The target was a calcium-mediated lectin domain-containing protein from Ophiocordycipitaceae.

Target sequence: MPAKVHISANKAIISGASGNFRSATIKANADVLQLVTIRVDETDFRFTGMGEADKIIGSTQLPDSFDKIEVTSEFVDGQKARPSVELRNMGFSSLGAGGKLVIVAENGDDESFDDTIIEFHA

Starting antibody Fv, with heavy (HC) and light (LC) chains each numbered sequentially: VH: QVQLVQSGAELKKPGSSVKVSCKASGYNFDWLVINWVKQAPGQGLEWIGRILGLNGDTHYNQDFKDKATLTVDKSTNTAYMELSSLRSEDTAVYYCARQDLSKLTDWGQGTLVTVSS VL: DIQMTQSPSTLSASVGDRVTITCKASENVRNKLSWYQQKPGKAPKLLIYGITSLQTGVPSRFSGSGSGTDFTLTISSLQPDDFATYYCGQNYKFRWTFGQGTKVEVK

Predicted structure:
Amino acid sequence: MPAKVHISANKAIISGASGNFRSATIKANADVLQLVTIRVDETDFRFTGMGEADKIIGSTQLPDSFDKIEVTSEFVDGQKARPSVELRNMGFSSLGAGGKLVIVAENGDDESFDDTIIEFHA
Amino acid sequence: QVQLVQSGAELKKPGSSVKVSCKASGYNFDWLVINWVKQAPGQGLEWIGRILGLNGDTHYNQDFKDKATLTVDKSTNTAYMELSSLRSEDTAVYYCARQDLSKLTDWGQGTLVTVSS
Amino acid sequence: DIQMTQSPSTLSASVGDRVTITCKASENVRNKLSWYQQKPGKAPKLLIYGITSLQTGVPSRFSGSGSGTDFTLTISSLQPDDFATYYCGQNYKFRWTFGQGTKVEVK
């Protein structure tokens, strides 16, 4: 079954993807700390980092079976985690073998839509 | 209240090294972005590099990549800058500063490093 | 690297004067421009960030203006506490660079 992606504000819910993805990689293009939470069912994977040129700030293997993945994107602003302004589903990319699902986030400062890049790999 | 407290002044001989500390309080160390800045006597501000409190990830000014080494110790909430192969032109006040977005909001008091034969 | 050029390097002024300091970037730094005040023996202090935003606790006689590559710090009526050296700084492209400083001194 094809994966379904529902985006609302700074969150993305991915369903119907059990067995489609083996791993996730998180990248940054921001000079402010990006905060990413990937919740696979009830288990949270948290990533923090910043950098340029698609800096890899973390990765994780995904379980073989799950009902849904919830991605939450934020950035650090003083003493608070502030939600990213917008996430976008960039769809499947055919780069390399197996393809990938790409979700991107924008903090709202330059509308580059690459402040954070979350890749789910087959 | 965020505070950055630096180690005291150092008098060093050419060819030696020095390690300056910057102890942070009042802020989540895992969110800390510490920048190091050099100010030679009578001169302006020169960026050395920055380090993340979470994991020690660094980004250096190219001019300092062979001079400065930045580290963190999360157990003591402390960032460090080590200067190697000291020369007279390394004589300066060195600051640590916390980056918040695109601004340096909190500064340490500075550490004078004097290199003299 | 993005070069930041301040002018003037030194400025003599009296209490009550309007003081203007300019900062020019070698390329567009977007809104990632901030101003700092430094007194002898002290660390720099953030005054203005995002070109125009006043940091908490900074008196309203300080203001910032400009865009892209040309920026101005203005002190509307200089006070005795304002004799200091001022720096612009930017961190566009993941690196900090600063202007060389403008010393505002008593005349």

All structures and binding effects described here were predicted by computer rather than measured.

Trial 1 changed Q to R at HC position 99, K to R at HC 103 and F to H at LC 94. Following these edits, the complex showed greatly impaired predicted binding. HC Q99 had hydrogen-bonded to the backbone of target D31, and LC F94 had rested against target N29, A30, D31, G51 and E52. The variant could not be placed reliably, so the cause remained unclear.

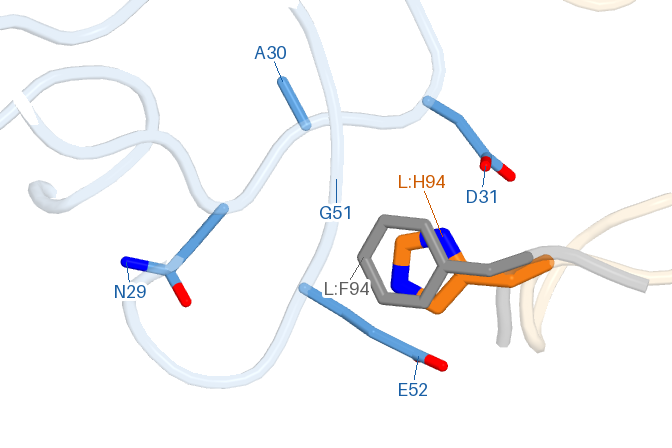
F to H at LC 94 beside target N29, A30, D31, G51 and E52, with the old side chain gray, the new one orange and the target blue. Dashes in these pictures mark polar contacts in a single prediction; the discussion ignores those that don't recur across predictions.

In trial 2, predicted binding after V to I at HC 33 and N to D at HC 55 was weaker. HC I33 kept valine's contact with target M50 but lost target L33, and nearby packing loosened too. HC 55 made no lasting contact in either form.

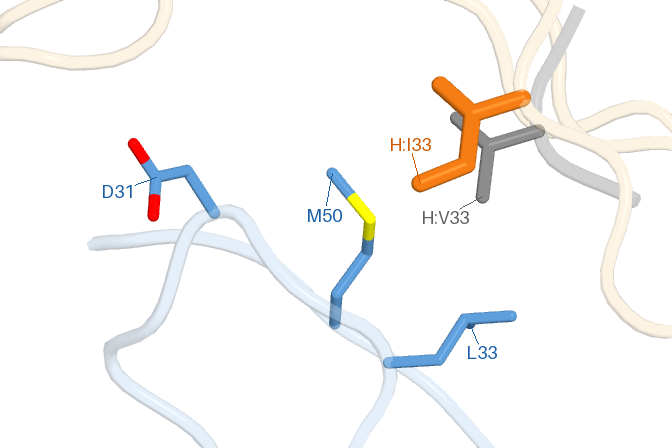
V to I at HC 33, with target D31, L33 and M50.

Carrying Y to F at HC 27, D to L at HC 30 and Q to L at HC 99, the trial 3 binder was predicted to bind far less well than the incumbent, still the starting design. No dependable structure emerged. The replacements at HC 27 and 99 lacked polar groups to bond with the backbones of target G78 and D31, which may have contributed.

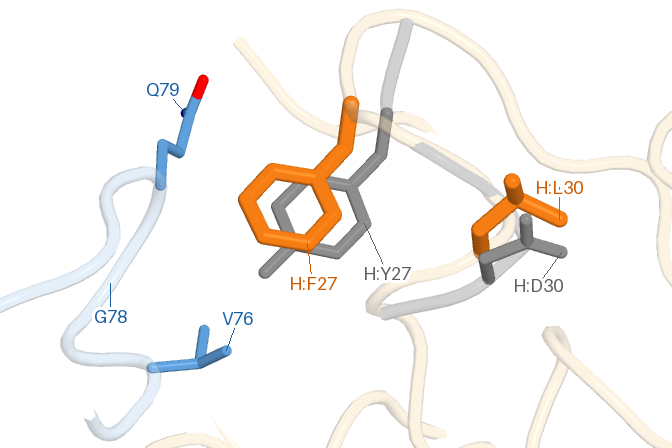
Y to F at HC 27 and D to L at HC 30, with target V76, G78 and Q79.

Trial 4 paired V to I at HC 33 with F to E at LC 94, and the computed call was worse. HC I33 held both target L33 and M50 this time. LC E94 gave up target N29 and A30 and sat close to target E52, where repulsion may have outweighed a new salt bridge from LC K32 to target D31.

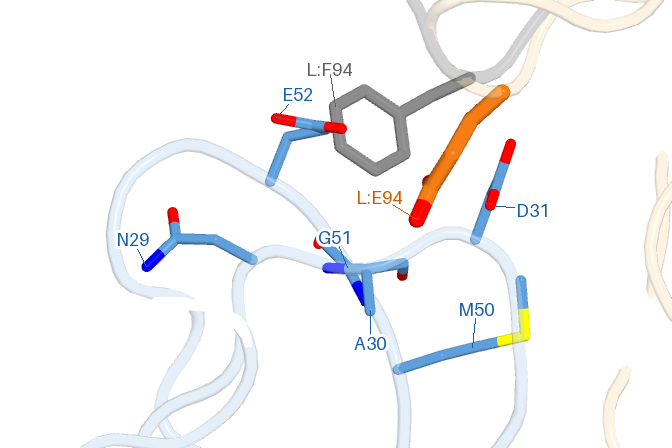
F to E at LC 94, with target N29 to D31 and M50 to E52.

Following G to M at HC 26 and L to A at HC 54 in trial 5, predicted binding was essentially unchanged, and the incumbent stayed. HC 26 lost only a glancing contact with target Q79. HC A54 still reached target T48, suggesting that leucine's bulk was dispensable there.

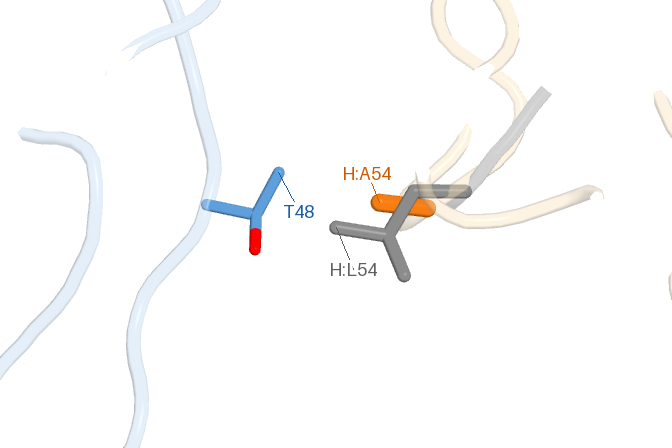
L to A at HC 54, with target T48.

In trial 6, modelled binding after W to M at HC 31, V to M at HC 33 and L to V at HC 52 was much weaker. HC W31 had spanned target L33, L35, V76, K80 and A81, while the other two had covered target L33 and M50. The variant's placement was uncertain, but since all three replacements were hydrophobic, this patch probably needed the right shapes as well.

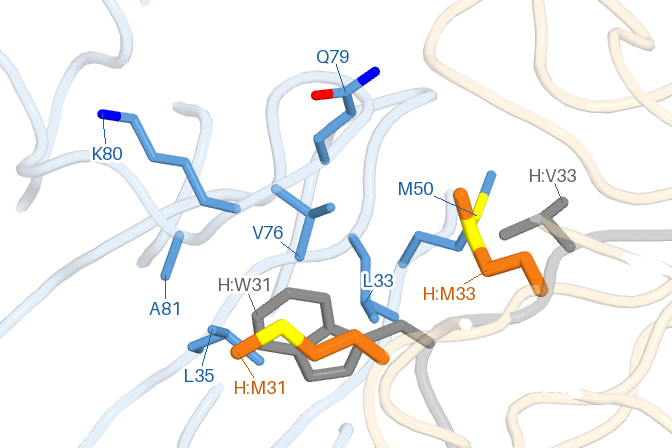
W to M at HC 31 and V to M at HC 33, with target residues including L33, L35, M50 and V76.

Carrying V to I at HC 33 and L to A at HC 101, the trial 7 binder improved on the incumbent in predicted binding. HC L101 had pressed against target V32, F75 and D77, whereas alanine only grazed target D31 and V32. HC I33 kept target L33 and M50, and LC K32 switched its salt bridge from target D109 to D31. The contacts did not readily explain why less packing fared better. Both edits were carried forward.

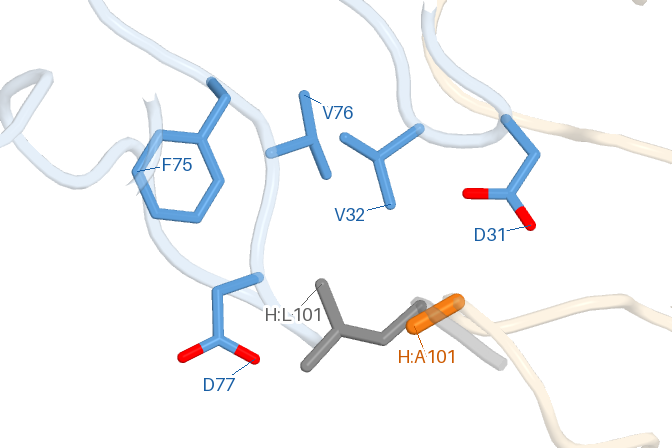
L to A at HC 101, with target D31, V32 and F75 to D77.

Trial 8 combined Y to W at HC 27 with D to Y at HC 100, and the computed call was far worse. Both original residues had hydrogen-bonded to the backbone of target G78. Larger rings may have crowded that loop, though there was no trustworthy structure to confirm it.

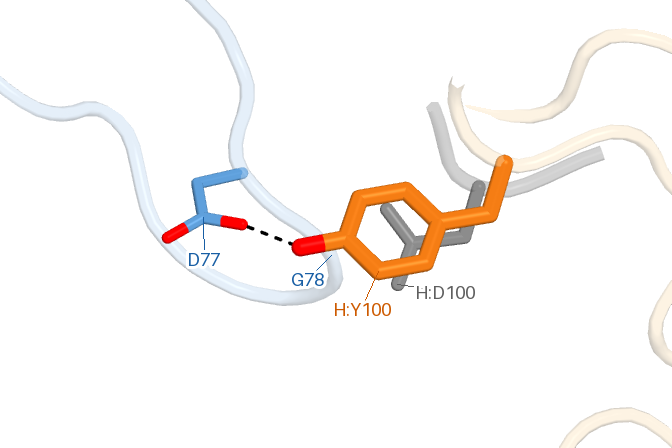
D to Y at HC 100, with target D77 and G78.

Following Q to K at HC 99, A to V at HC 101 and N to H at LC 91, the trial 9 complex showed improved predicted binding. HC K99 kept the backbone hydrogen bond to target D31 and added a salt bridge, a natural pairing for an acidic residue. HC V101 settled against target V32 and D77. LC 91 lost its hydrogen bond to target D31, while LC K32 regained target D109. No edit could be credited alone, and all three entered the incumbent.

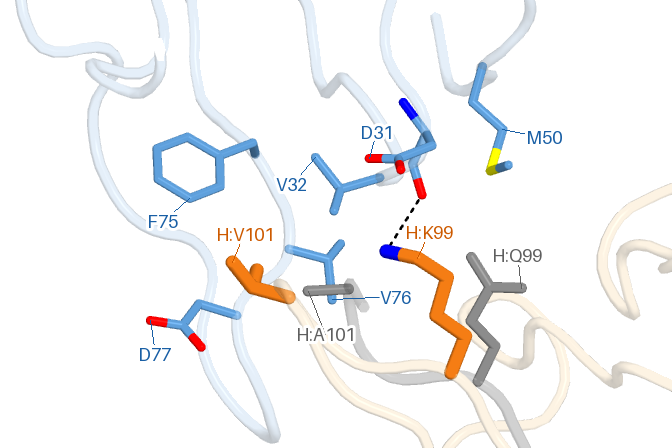
A to V at HC 101 and Q to K at HC 99, with target residues including D31, V32 and D77.

In trial 10, predicted binding after K to G at HC 103 and F to E at LC 94 was stronger, and both edits were kept. Unlike in trial 4, LC E94 lay against target M50, without the close approach to target E52. LC H91 gained a hydrogen bond to target D31. The glutamate may have suited its changed surroundings, or HC 103, with no stable target contact before or after, may have acted indirectly.

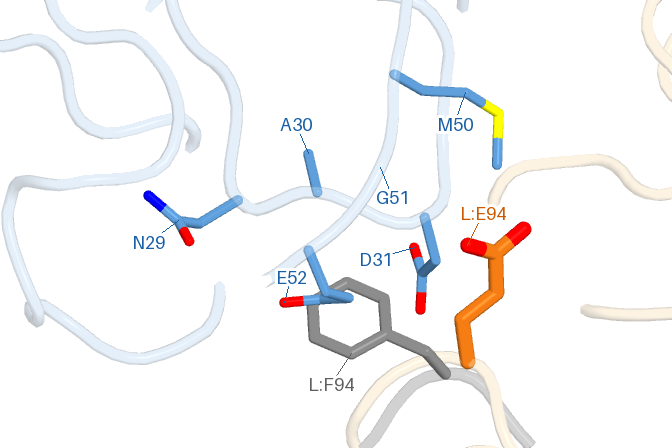
F to E at LC 94, with target residues including D31, M50 and E52.

Carrying Y to T at HC 27, W to Q at HC 31 and D to W at HC 57, the trial 11 binder fell far below the incumbent in predicted binding. HC Q31 retained only target V76 from the tryptophan's broad footprint. HC W57 traded a salt bridge with target K55 for packing against target K55 and I57. HC T27 bonded to target Q79, but the hydrogen bonds to target G78 disappeared. Any of these losses could have mattered.

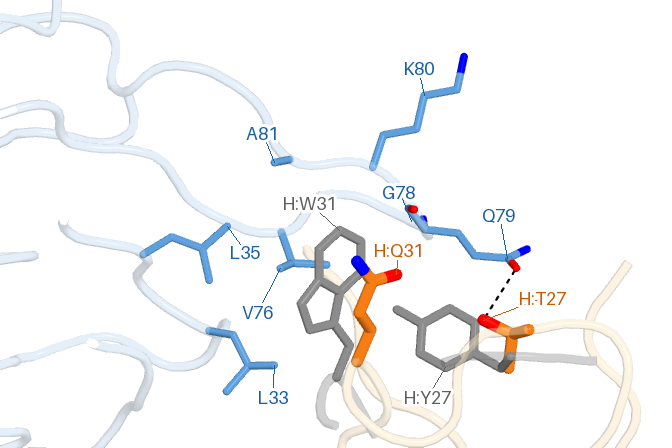
W to Q at HC 31 and Y to T at HC 27, with target L33, L35, V76 and G78 to A81.

Trial 12 changed D to I at HC 100 and K to Q at LC 93, and the computed call was worse. Isoleucine removed a negative charge near target D77, but also the hydrogen bond to target G78, and HC G26 lost its backbone bond to target Q79. LC 93 only brushed target E52 either way. The hydrogen bonds seemed worth more than relief from repulsion.

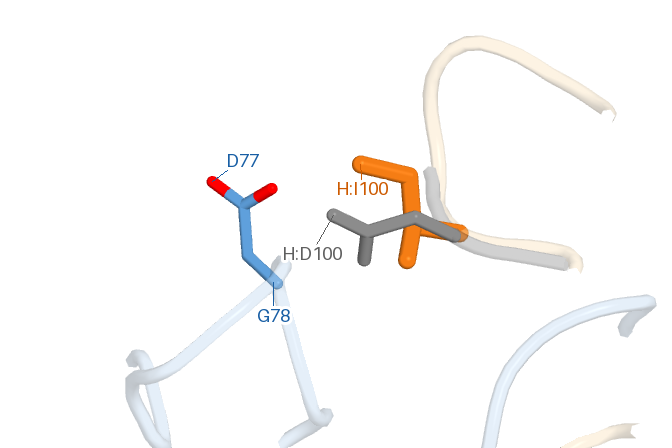
D to I at HC 100, with target D77 and G78.

Following R to L at HC 50 and D to E at HC 100 in trial 13, predicted binding was severely impaired. The longer acid stayed near target D77 and lost the bond to target G78, apparently keeping aspartate's cost without its benefit. HC 50 made little direct contact, but removing its positive charge may also have hurt, and LC E94 now sat near the acidic target D31.

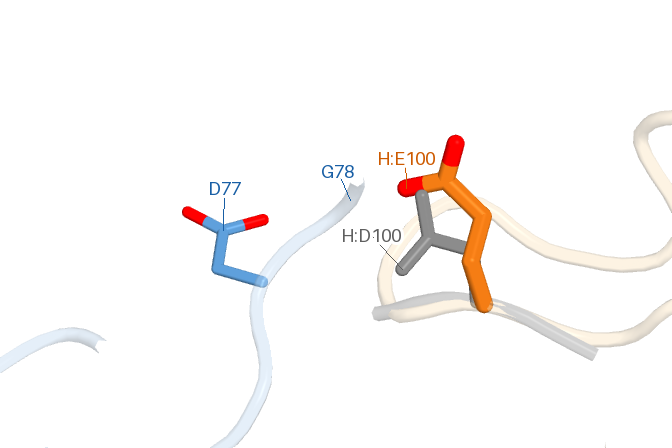
D to E at HC 100, with target D77 and G78.

In trial 14, modelled binding after L to F at HC 52 and D to S at HC 100 was much weaker. HC F52 kept target L33 but exchanged target M50 for T48. HC S100 merely skimmed target V32 and made no bond to target G78. Either edit could have been responsible.

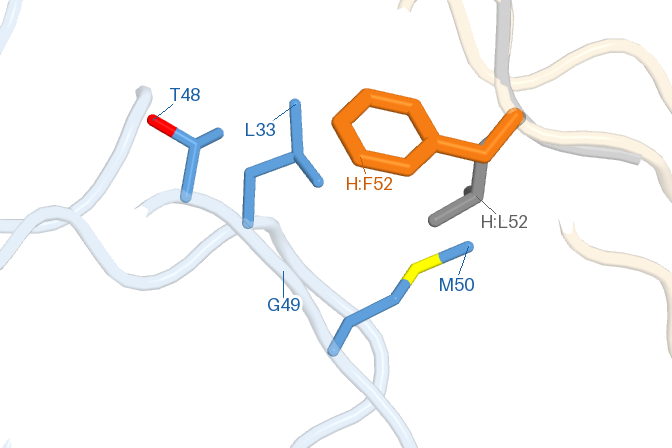
L to F at HC 52, with target L33, T48, G49 and M50.

Carrying L to N at HC 54 and K to N at LC 93, the trial 15 binder was about level with the incumbent in predicted binding and did not replace it. HC N54 stayed against target T48 and added a hydrogen bond to its backbone, while LC 93 remained at the fringe of target E52. Both positions appeared tolerant.

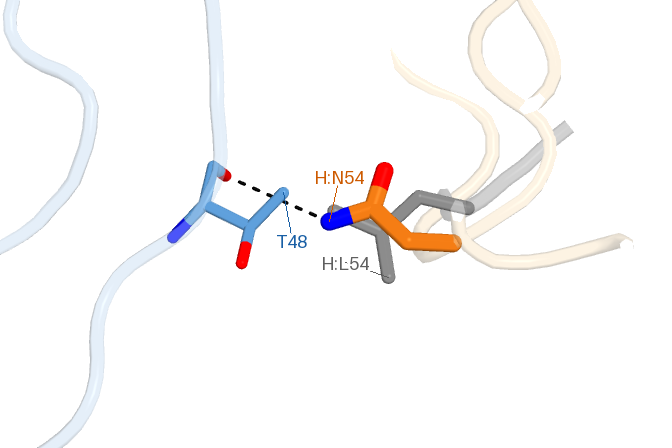
L to N at HC 54, with target T48.

Trial 16 changed I to V at HC 33, K to R at HC 99 and E to F at LC 94, and the computed call was worse. HC R99 kept the salt bridge to target D31 but lost the backbone hydrogen bond, and LC K32 lost its own bridge to that residue. HC V33 no longer reached target L33. LC F94 left target M50 and recovered most of its original contacts, evidently without making up the difference.

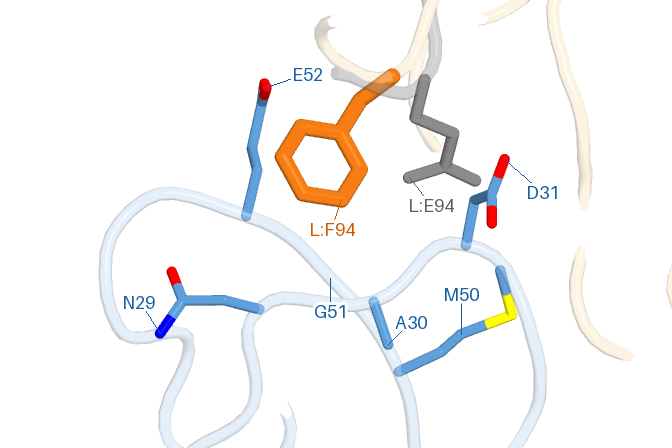
E to F at LC 94, with target N29 to D31 and M50 to E52.

The best design overall came from trial 10: VH: QVQLVQSGAELKKPGSSVKVSCKASGYNFDWLIINWVKQAPGQGLEWIGRILGLNGDTHYNQDFKDKATLTVDKSTNTAYMELSSLRSEDTAVYYCARKDVSGLTDWGQGTLVTVSS VL: DIQMTQSPSTLSASVGDRVTITCKASENVRNKLSWYQQKPGKAPKLLIYGITSLQTGVPSRFSGSGSGTDFTLTISSLQPDDFATYYCGQHYKERWTFGQGTKVEVK

It carried V to I at HC 33, Q to K at HC 99, L to V at HC 101, K to G at HC 103, N to H at LC 91 and F to E at LC 94. Its predicted binding was far better than that of the start, and its interface was modelled with confidence.

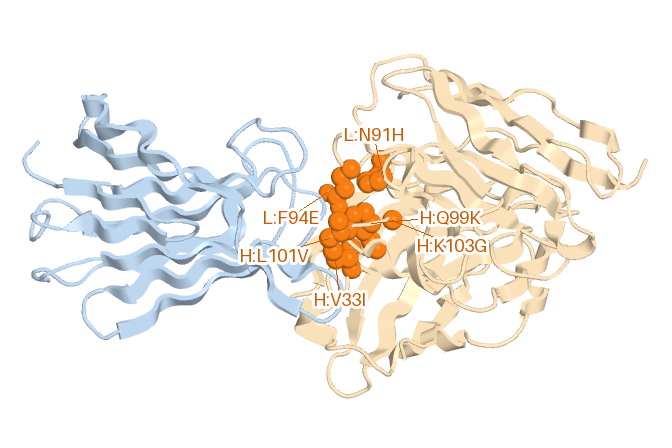
The whole final complex, with the target pale blue, the binder pale orange and side chains that differ from the start as orange spheres.

The predictions favored a binder that surrounded target D31 with positive and polar groups: lysines at HC 99 and LC 32, and a hydrogen-bonding residue at LC 91. They also favored hydrogen bonds to the target's G78–Q79 loop from HC Y27, HC D100 and the backbone of HC G26. For packing, the preferred design laid tryptophan at HC 31 across target L33 and V76, with branched aliphatic residues at HC 33 and 52 over target L33 and M50 and a compact valine at HC 101. HC D57 paired with target K55.

HC 54 accepted varied side chains, while glutamate at LC 94 was part of a predicted gain only when it stayed clear of target E52. Although the edits always came in groups, the predictions argued against arginine or leucine at HC 99, against replacing HC Y27, W31 or L52, and against exchanging HC D100, however unfavorable its charge looked beside target D77.